# Substitutions in a minibinder against a cyclic nucleotide-binding domain protein

A surface that mixes lysines and arginines with exposed hydrocarbon poses a problem of solvation: a binder must cover the nonpolar groups while compensating any polar group it deprives of water. The site considered here, on a cyclic nucleotide-binding domain protein from Bacteroidota, spreads such a mixture across helices and loops.

Target sequence: MLQDHFAKHITGEAEQIEALCNLFTPLKIKKKDYLLRQGEVCRFEAYITKGLLRTYHIDRNGNEQVLFFGAEDWWVTDFDSFMNQAPSRLYIQALEDSDLLVITPEDKCYAFEHIPITERLFRLMTLRTHIALQRRMIDALSKTAEERYLDFFTQYPHIARRLTNIQIAAYLGVTHEFVSKIRRKLVN

Starting minibinder, 67 residues: GPTIVVREVTRPSSDGDDTYIEVYVDGEKVWEQPYDPDDPDYDPDYVQYVQDGEPRVVRTADVEYIR

Backbone model:
Amino acid sequence: MLQDHFAKHITGEAEQIEALCNLFTPLKIKKKDYLLRQGEVCRFEAYITKGLLRTYHIDRNGNEQVLFFGAEDWWVTDFDSFMNQAPSRLYIQALEDSDLLVITPEDKCYAFEHIPITERLFRLMTLRTHIALQRRMIDALSKTAEERYLDFFTQYPHIARRLTNIQIAAYLGVTHEFVSKIRRKLVN
Amino acid sequence: GPTIVVREVTRPSSDGDDTYIEVYVDGEKVWEQPYDPDDPDYDPDYVQYVQDGEPRVVRTADVEYIR
């Protein structure tokens, strides 16, 4: 899985890819357990081999604001906390039993110093994540809540079928009343 | 029109059993999703699902619902 993920971007570097993969440590996390809590320093960048996680922030009113759902072949981390080794403002929680491959800041530094393809691969991973954030921000600025709701089910049905409706509403930043309104429209 | 059947099913998980709904249209399963009937935002009057890339909603009263 991780080897194949890296191989998508680099041809003919099997030994370097293996060396980089060997710096990752398996981590299993149970459904509902936290990989990261607000105030902790993030010591990992994690590749998801199996499972589903959410990354979220708790606002002033105690409401959970979901930034991402991450599933297989995706990365989960707090880049700000990881890069700066500063307390996170985020929670990362498993929504399913999950299998991760994690790298520490020290091992990532070692990889950058000794494994030449490392910079290319992590640049591409970060770019993929940045594009996802940019798309989410554009949608938030340019689509109605109704459009975002319908588009989520149309574009990501394979994720939606793994989430409860309350988790989807938290991601979209919509209320129960709004969801009920949309459902009444769609039933006819 | 199509025959819609909704089933509540339980599946084992690491913290006990999890509950899902399954949605069948003319005998074919088209959707499934975890649910929690104790969730205060759960709306038992509606079932939403995706079929052929399209979000759809039906009233619970209009389908065969198997608990």

All structures and effects on binding come from computed models of the complex, not from measurement. Each mutant is made from, and compared with, the best design so far, called the reference.

## Y35F

Once Y35F is in the sequence, predicted affinity is essentially unchanged. Either aromatic ring only grazes target T164 from this loop position, so the tyrosine hydroxyl appears dispensable. The starting design remains the reference.

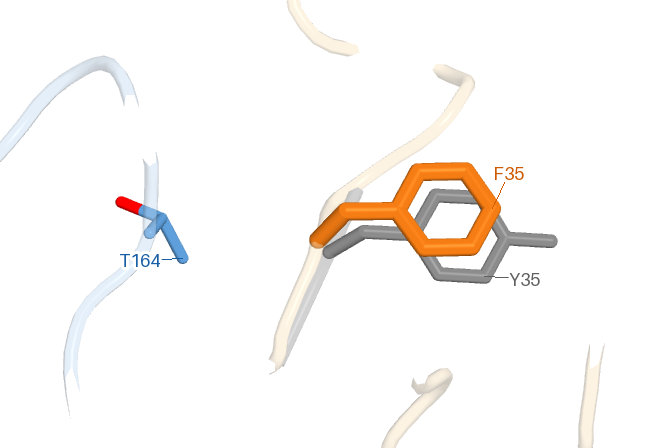
Y35F beside target T164, with the old side chain gray, the new one orange and the target blue. The close-ups each come from a single predicted structure, whose polar contacts are dashed; the text follows the consensus of the predictions, so the two can differ.

## S13G

The S13G mutant is predicted to bind about as well as the reference. Neither residue makes lasting contact with the target from this loop. Binder D41 gains a hydrogen bond to target H176 without evident benefit, and serine stays.

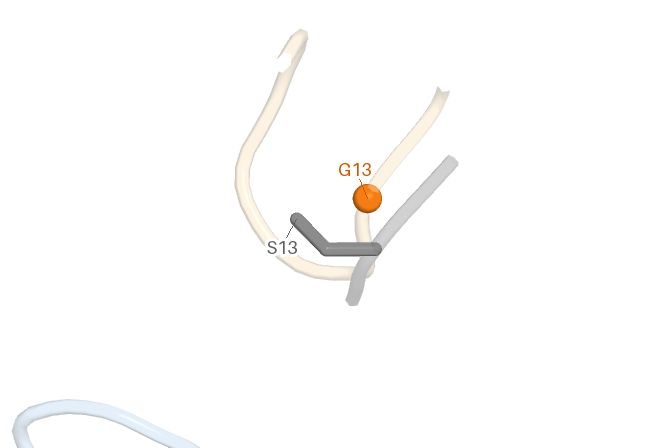
S13G, with no target residue near enough to be drawn.

## E32M

For the E32M mutant, modelled binding deteriorates. Both side chains, on strand 3, merely brush target R161, so direct contacts do not explain the loss. Glutamate, which is retained, may offer a longer-range attraction to the arginine that neutral methionine cannot.

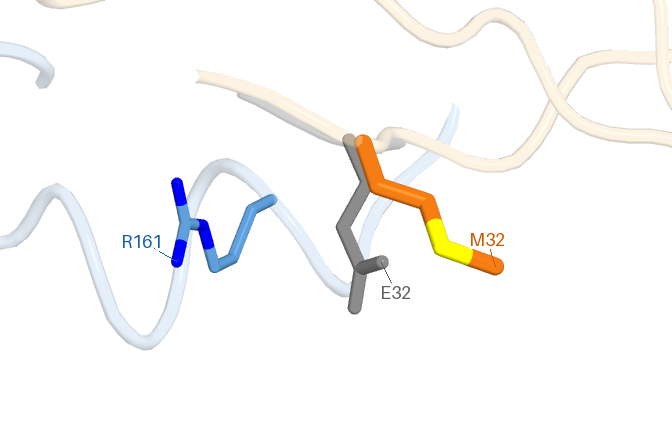
E32M beside target R161.

## V50A

With V50A, the result is a looser predicted binder than the reference. Valine on strand 4 lies against target F153 and P157, whereas alanine reaches only F153, suggesting poorer coverage of this nonpolar patch. The backbone of binder D41 also loses its hydrogen bond to target H176. Valine is kept.

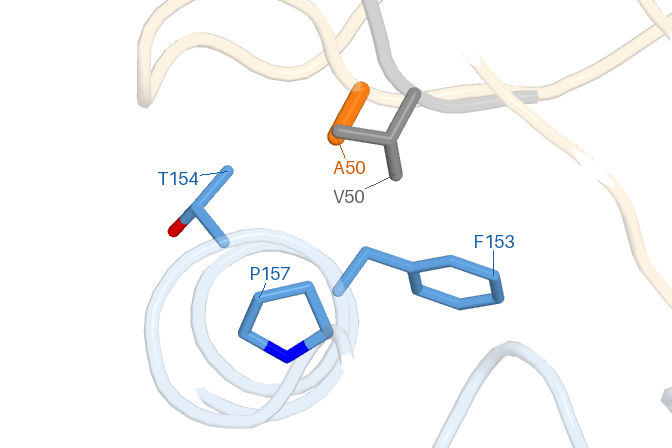
V50A with target F153, T154 and P157.

## Y20W

The sequence containing Y20W binds more tightly in the model and becomes the reference. Tyrosine on strand 2 has no persistent target partner, while tryptophan just reaches target R161. The larger ring may interact favorably with the cation, although so slight a contact is an incomplete explanation.

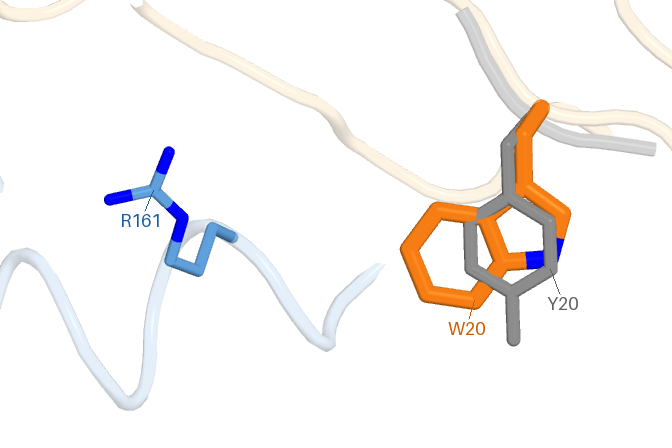
Y20W beside target R161.

## P34L

If P34L is made, the binder is expected to bind about equally well. Proline on strand 3 rests against target R162 and L163. Leucine keeps these, adds target T164 and forms a backbone hydrogen bond with the R161 backbone, plausibly using the amide hydrogen that proline lacks.

Binder D41 trades packing against target H176 for bonds to N165 and R183, while binder D15 and W31 lose packing against target K32 and F153, respectively. These changes may cancel, and proline stays.

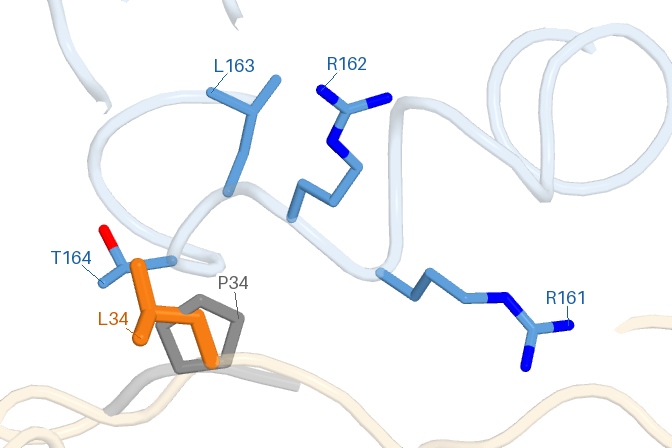
P34L with target R161, R162, L163 and T164.

## P55V

Once P55V is introduced, predicted affinity is higher, and the substitution is carried forward. Proline on strand 5 meets target L150 and F153, and valine extends this contact to L186. Its branched hydrocarbon suits both a strand and a nonpolar patch, which may outweigh binder Q48 losing contact with target F153 and N165.

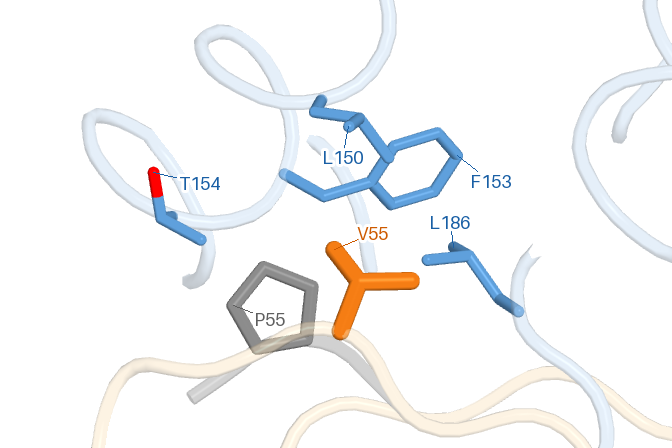
P55V with target L150, F153, T154 and L186.

## Y35L

The Y35L mutant is predicted to bind better and becomes the reference. Leucine, like tyrosine, only skims target T164, but binder D36 now settles against target T164 and I166, and binder D43 forms a salt bridge with target R183. Since phenylalanine was neutral in an earlier background, removing the ring may be what lets the loop fit differently.

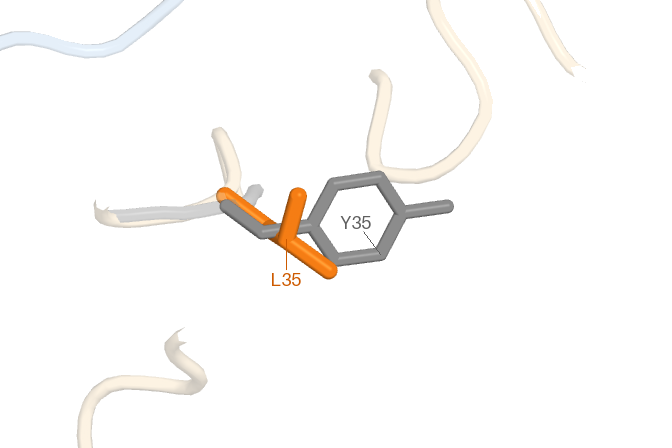
Y35L, with no target residue near enough to be drawn.

## D41Y

For the D41Y mutant, computed binding persists nearly unchanged. In the current reference, this loop aspartate has no stable target contact. Tyrosine lies against target N165, I166, A169, T175, H176 and V179, hydrogen-bonds to the V174 backbone, and bonds to R183 through its own backbone.

Binder P40 and V55 also gain packing, but D36 loses its hold on target T164 and I166, and binder D43 its bond to target S180. The losses may offset the gains, and aspartate is retained.

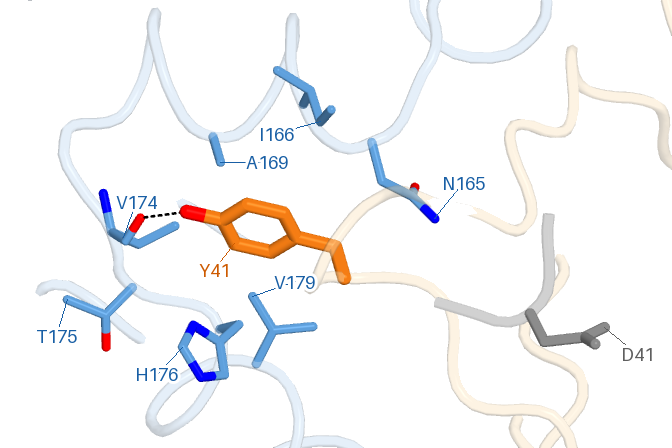
D41Y, with the old binder overlaid on the new pose, among target N165, I166, A169, V174, T175, H176 and V179.

## Q33E

With Q33E, the result is a far looser predicted binder, and it is set aside. Glutamine on strand 3 leans on target R161 and hydrogen-bonds to N165 and the L163 backbone. Glutamate keeps only the R161 contact, probably because a carboxylate cannot donate hydrogen bonds as an amide does. Binder D36 also loses its packing, and D43 its bond to target S180.

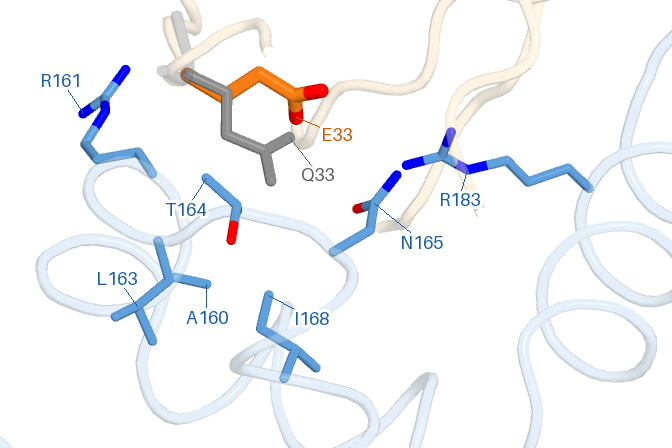
Q33E amid target residues including R161, L163 and N165.

## W31F

The sequence containing W31F binds far more loosely in the model. Binder W31, on strand 3, spans target F153, P157, A160 and R161, while phenylalanine reaches only R161 and seems too small for the site. Binder V30 gains a backbone hydrogen bond to that arginine, but binder Q33 loses its packing there, and D43 its bonds to target S180 and R183. Tryptophan stays.

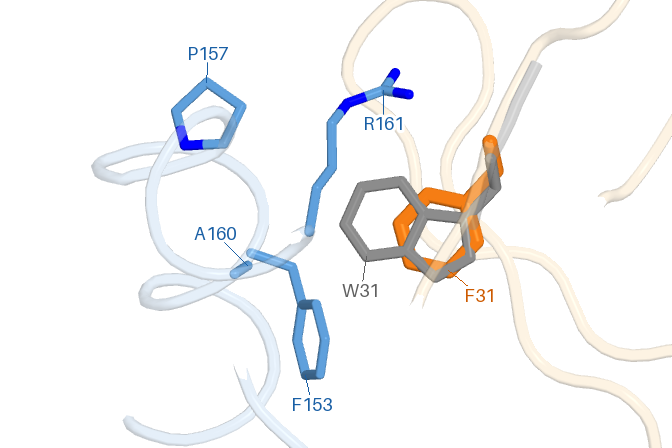
W31F with target F153, P157, A160 and R161.

## Y42R

If Y42R is made, the binder is expected to bind about equally well. The loop tyrosine covers target N165, I166, H176 and V179 and hydrogen-bonds with H176, whereas arginine scarcely reaches H176. The contacts do not explain why so much can be given up. The reference keeps tyrosine.

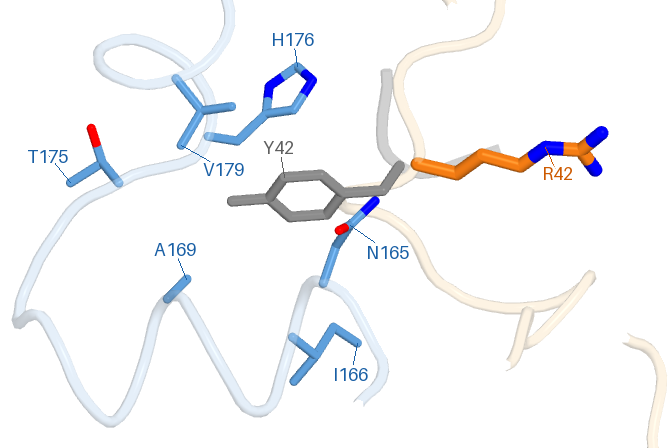
Y42R amid target residues including N165, I166, H176 and V179.

## V57T

Once V57T is in place, predicted affinity is far lower, so valine remains. From strand 5 it rests on target R183, L186 and V187, and threonine loses R183. The shapes are similar, which suggests that a hydroxyl is poorly tolerated in place of a methyl. Binder Y46 also loses its packing against R183, and binder D43 its bonds to target S180 and R183.

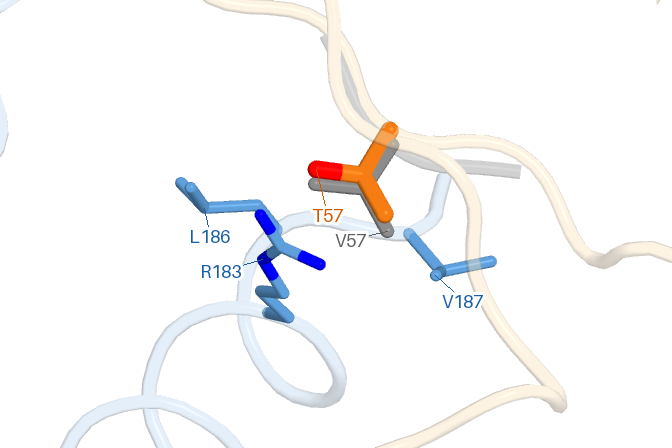
V57T with target R183, L186 and V187.

## Q33I

The Q33I mutant is predicted to bind far worse and is not kept. Isoleucine touches target L163 but gives up the R161 contact and the hydrogen bonds to L163 and N165. Binder W20 gains contact with target R162, while binder D36 loses its packing and D43 its salt bridge. Together with Q33E, this points to a need for the amide itself.

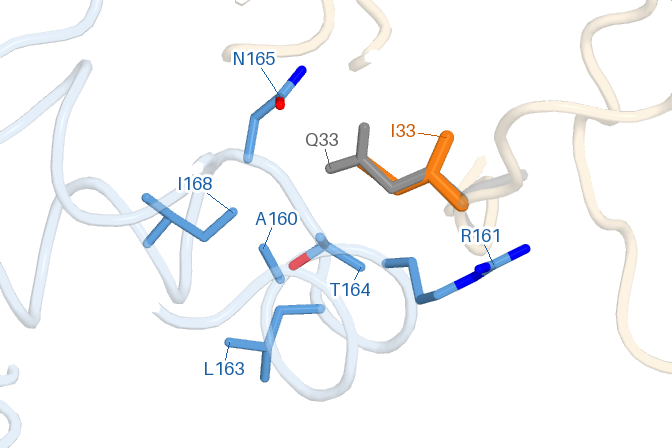
Q33I amid target residues including R161, L163 and N165.

## V55S

For the V55S mutant, computed binding deteriorates sharply. In the current reference, valine sits against target L150 and F153. With serine the complex cannot be modelled reliably, so its contacts are unknown, though a small polar group plausibly covers this patch poorly. Valine is retained.

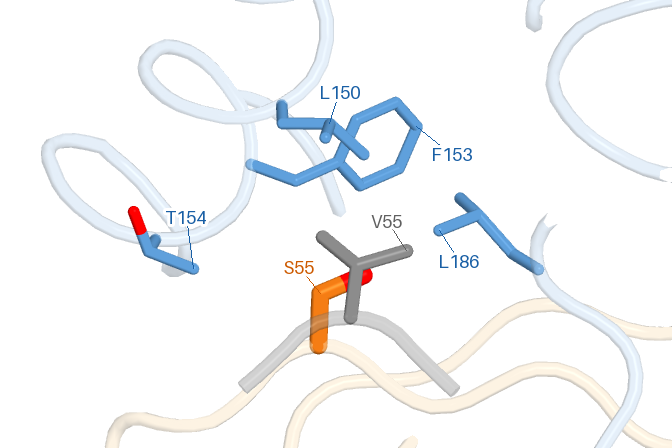
V55S with target L150, F153, T154 and L186.

## V55Q

With V55Q, the result is a much looser predicted binder, and the reference stands. Glutamine touches target L150 and hydrogen-bonds to its backbone but loses F153, which binder Q48 now contacts. Binder P34 and D36 also lose packing. The new hydrogen bond apparently cannot replace valine's hydrophobic fit.

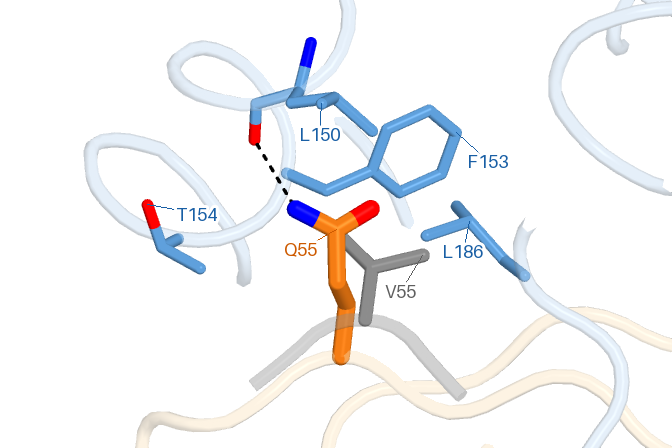
V55Q with target L150, F153, T154 and L186.

## V55T

The sequence containing V55T binds more loosely in the model and is not adopted. Threonine keeps target L150 but loses F153. Binder P40 gains contact with target I166, while binder D43 loses its bonds to target S180 and R183. The penalty is milder than with serine or glutamine, perhaps because threonine preserves valine's branched shape.

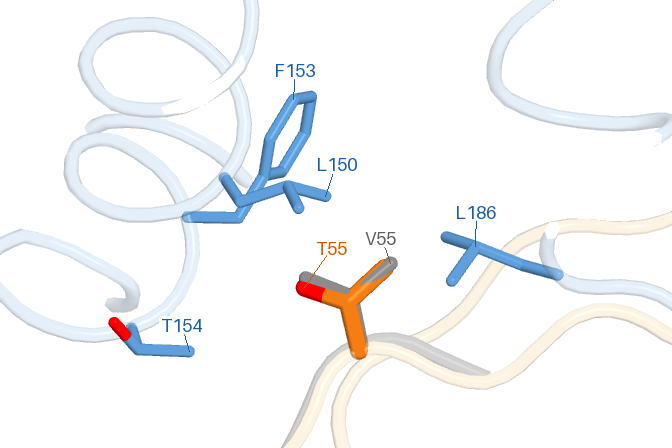
V55T with target L150, F153, T154 and L186.

## D15E

If D15E is made, the binder is expected to bind about equally well. The loop aspartate forms salt bridges with target K31 and K32, whereas glutamate simply lies against K31. Binder S14 gains contact with target K30 and a backbone hydrogen bond to target D97. These may compensate, or the bridges may contribute little. Aspartate stays.

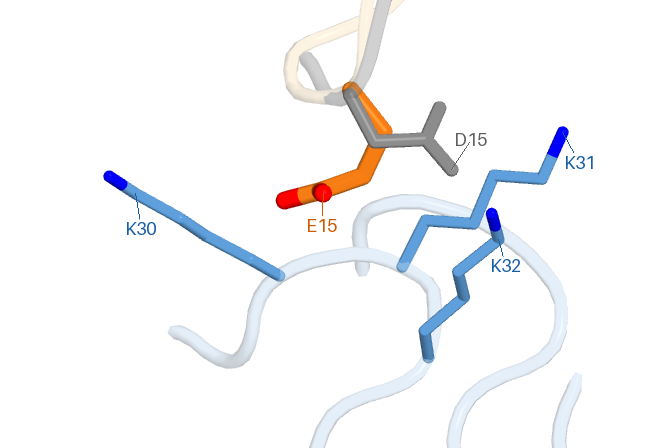
D15E with target K30, K31 and K32.

## The final design: Y20W, Y35L and P55V

The best design carries Y20W, Y35L and P55V. It is predicted to bind far better than the starting design, and its interface is modelled with confidence.

Final sequence: GPTIVVREVTRPSSDGDDTWIEVYVDGEKVWEQPLDPDDPDYDPDYVQYVQDGEVRVVRTADVEYIR

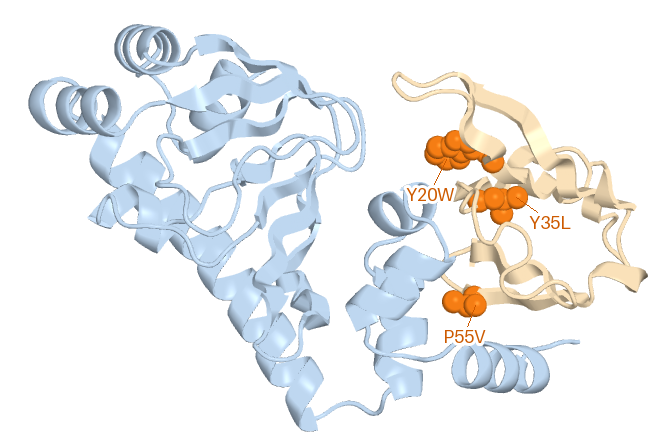
The final complex, with the target pale blue, the binder pale orange and the side chains of Y20W, Y35L and P55V as orange spheres.

The predictions favor a binder whose strands cover the nonpolar parts of the target's helices. This calls for tryptophan at 31 across target F153, P157, A160 and R161, and for valines at 50 against target F153, at 55 against L150 and F153, and at 57 against R183, L186 and V187. The clearest polar preference is glutamine at binder position 33, bonded to target N165 and the L163 backbone.

Around this core, the models prefer tryptophan at binder position 20, glutamate at 32 and leucine at 35, while positions 13, 15, 34, 41 and 42 tolerate the substitutions tried. They disfavor smaller side chains at 31 or 50, polar ones at 55 or 57, methionine at 32, and replacing the amide at 33 with either a carboxylate or a hydrocarbon.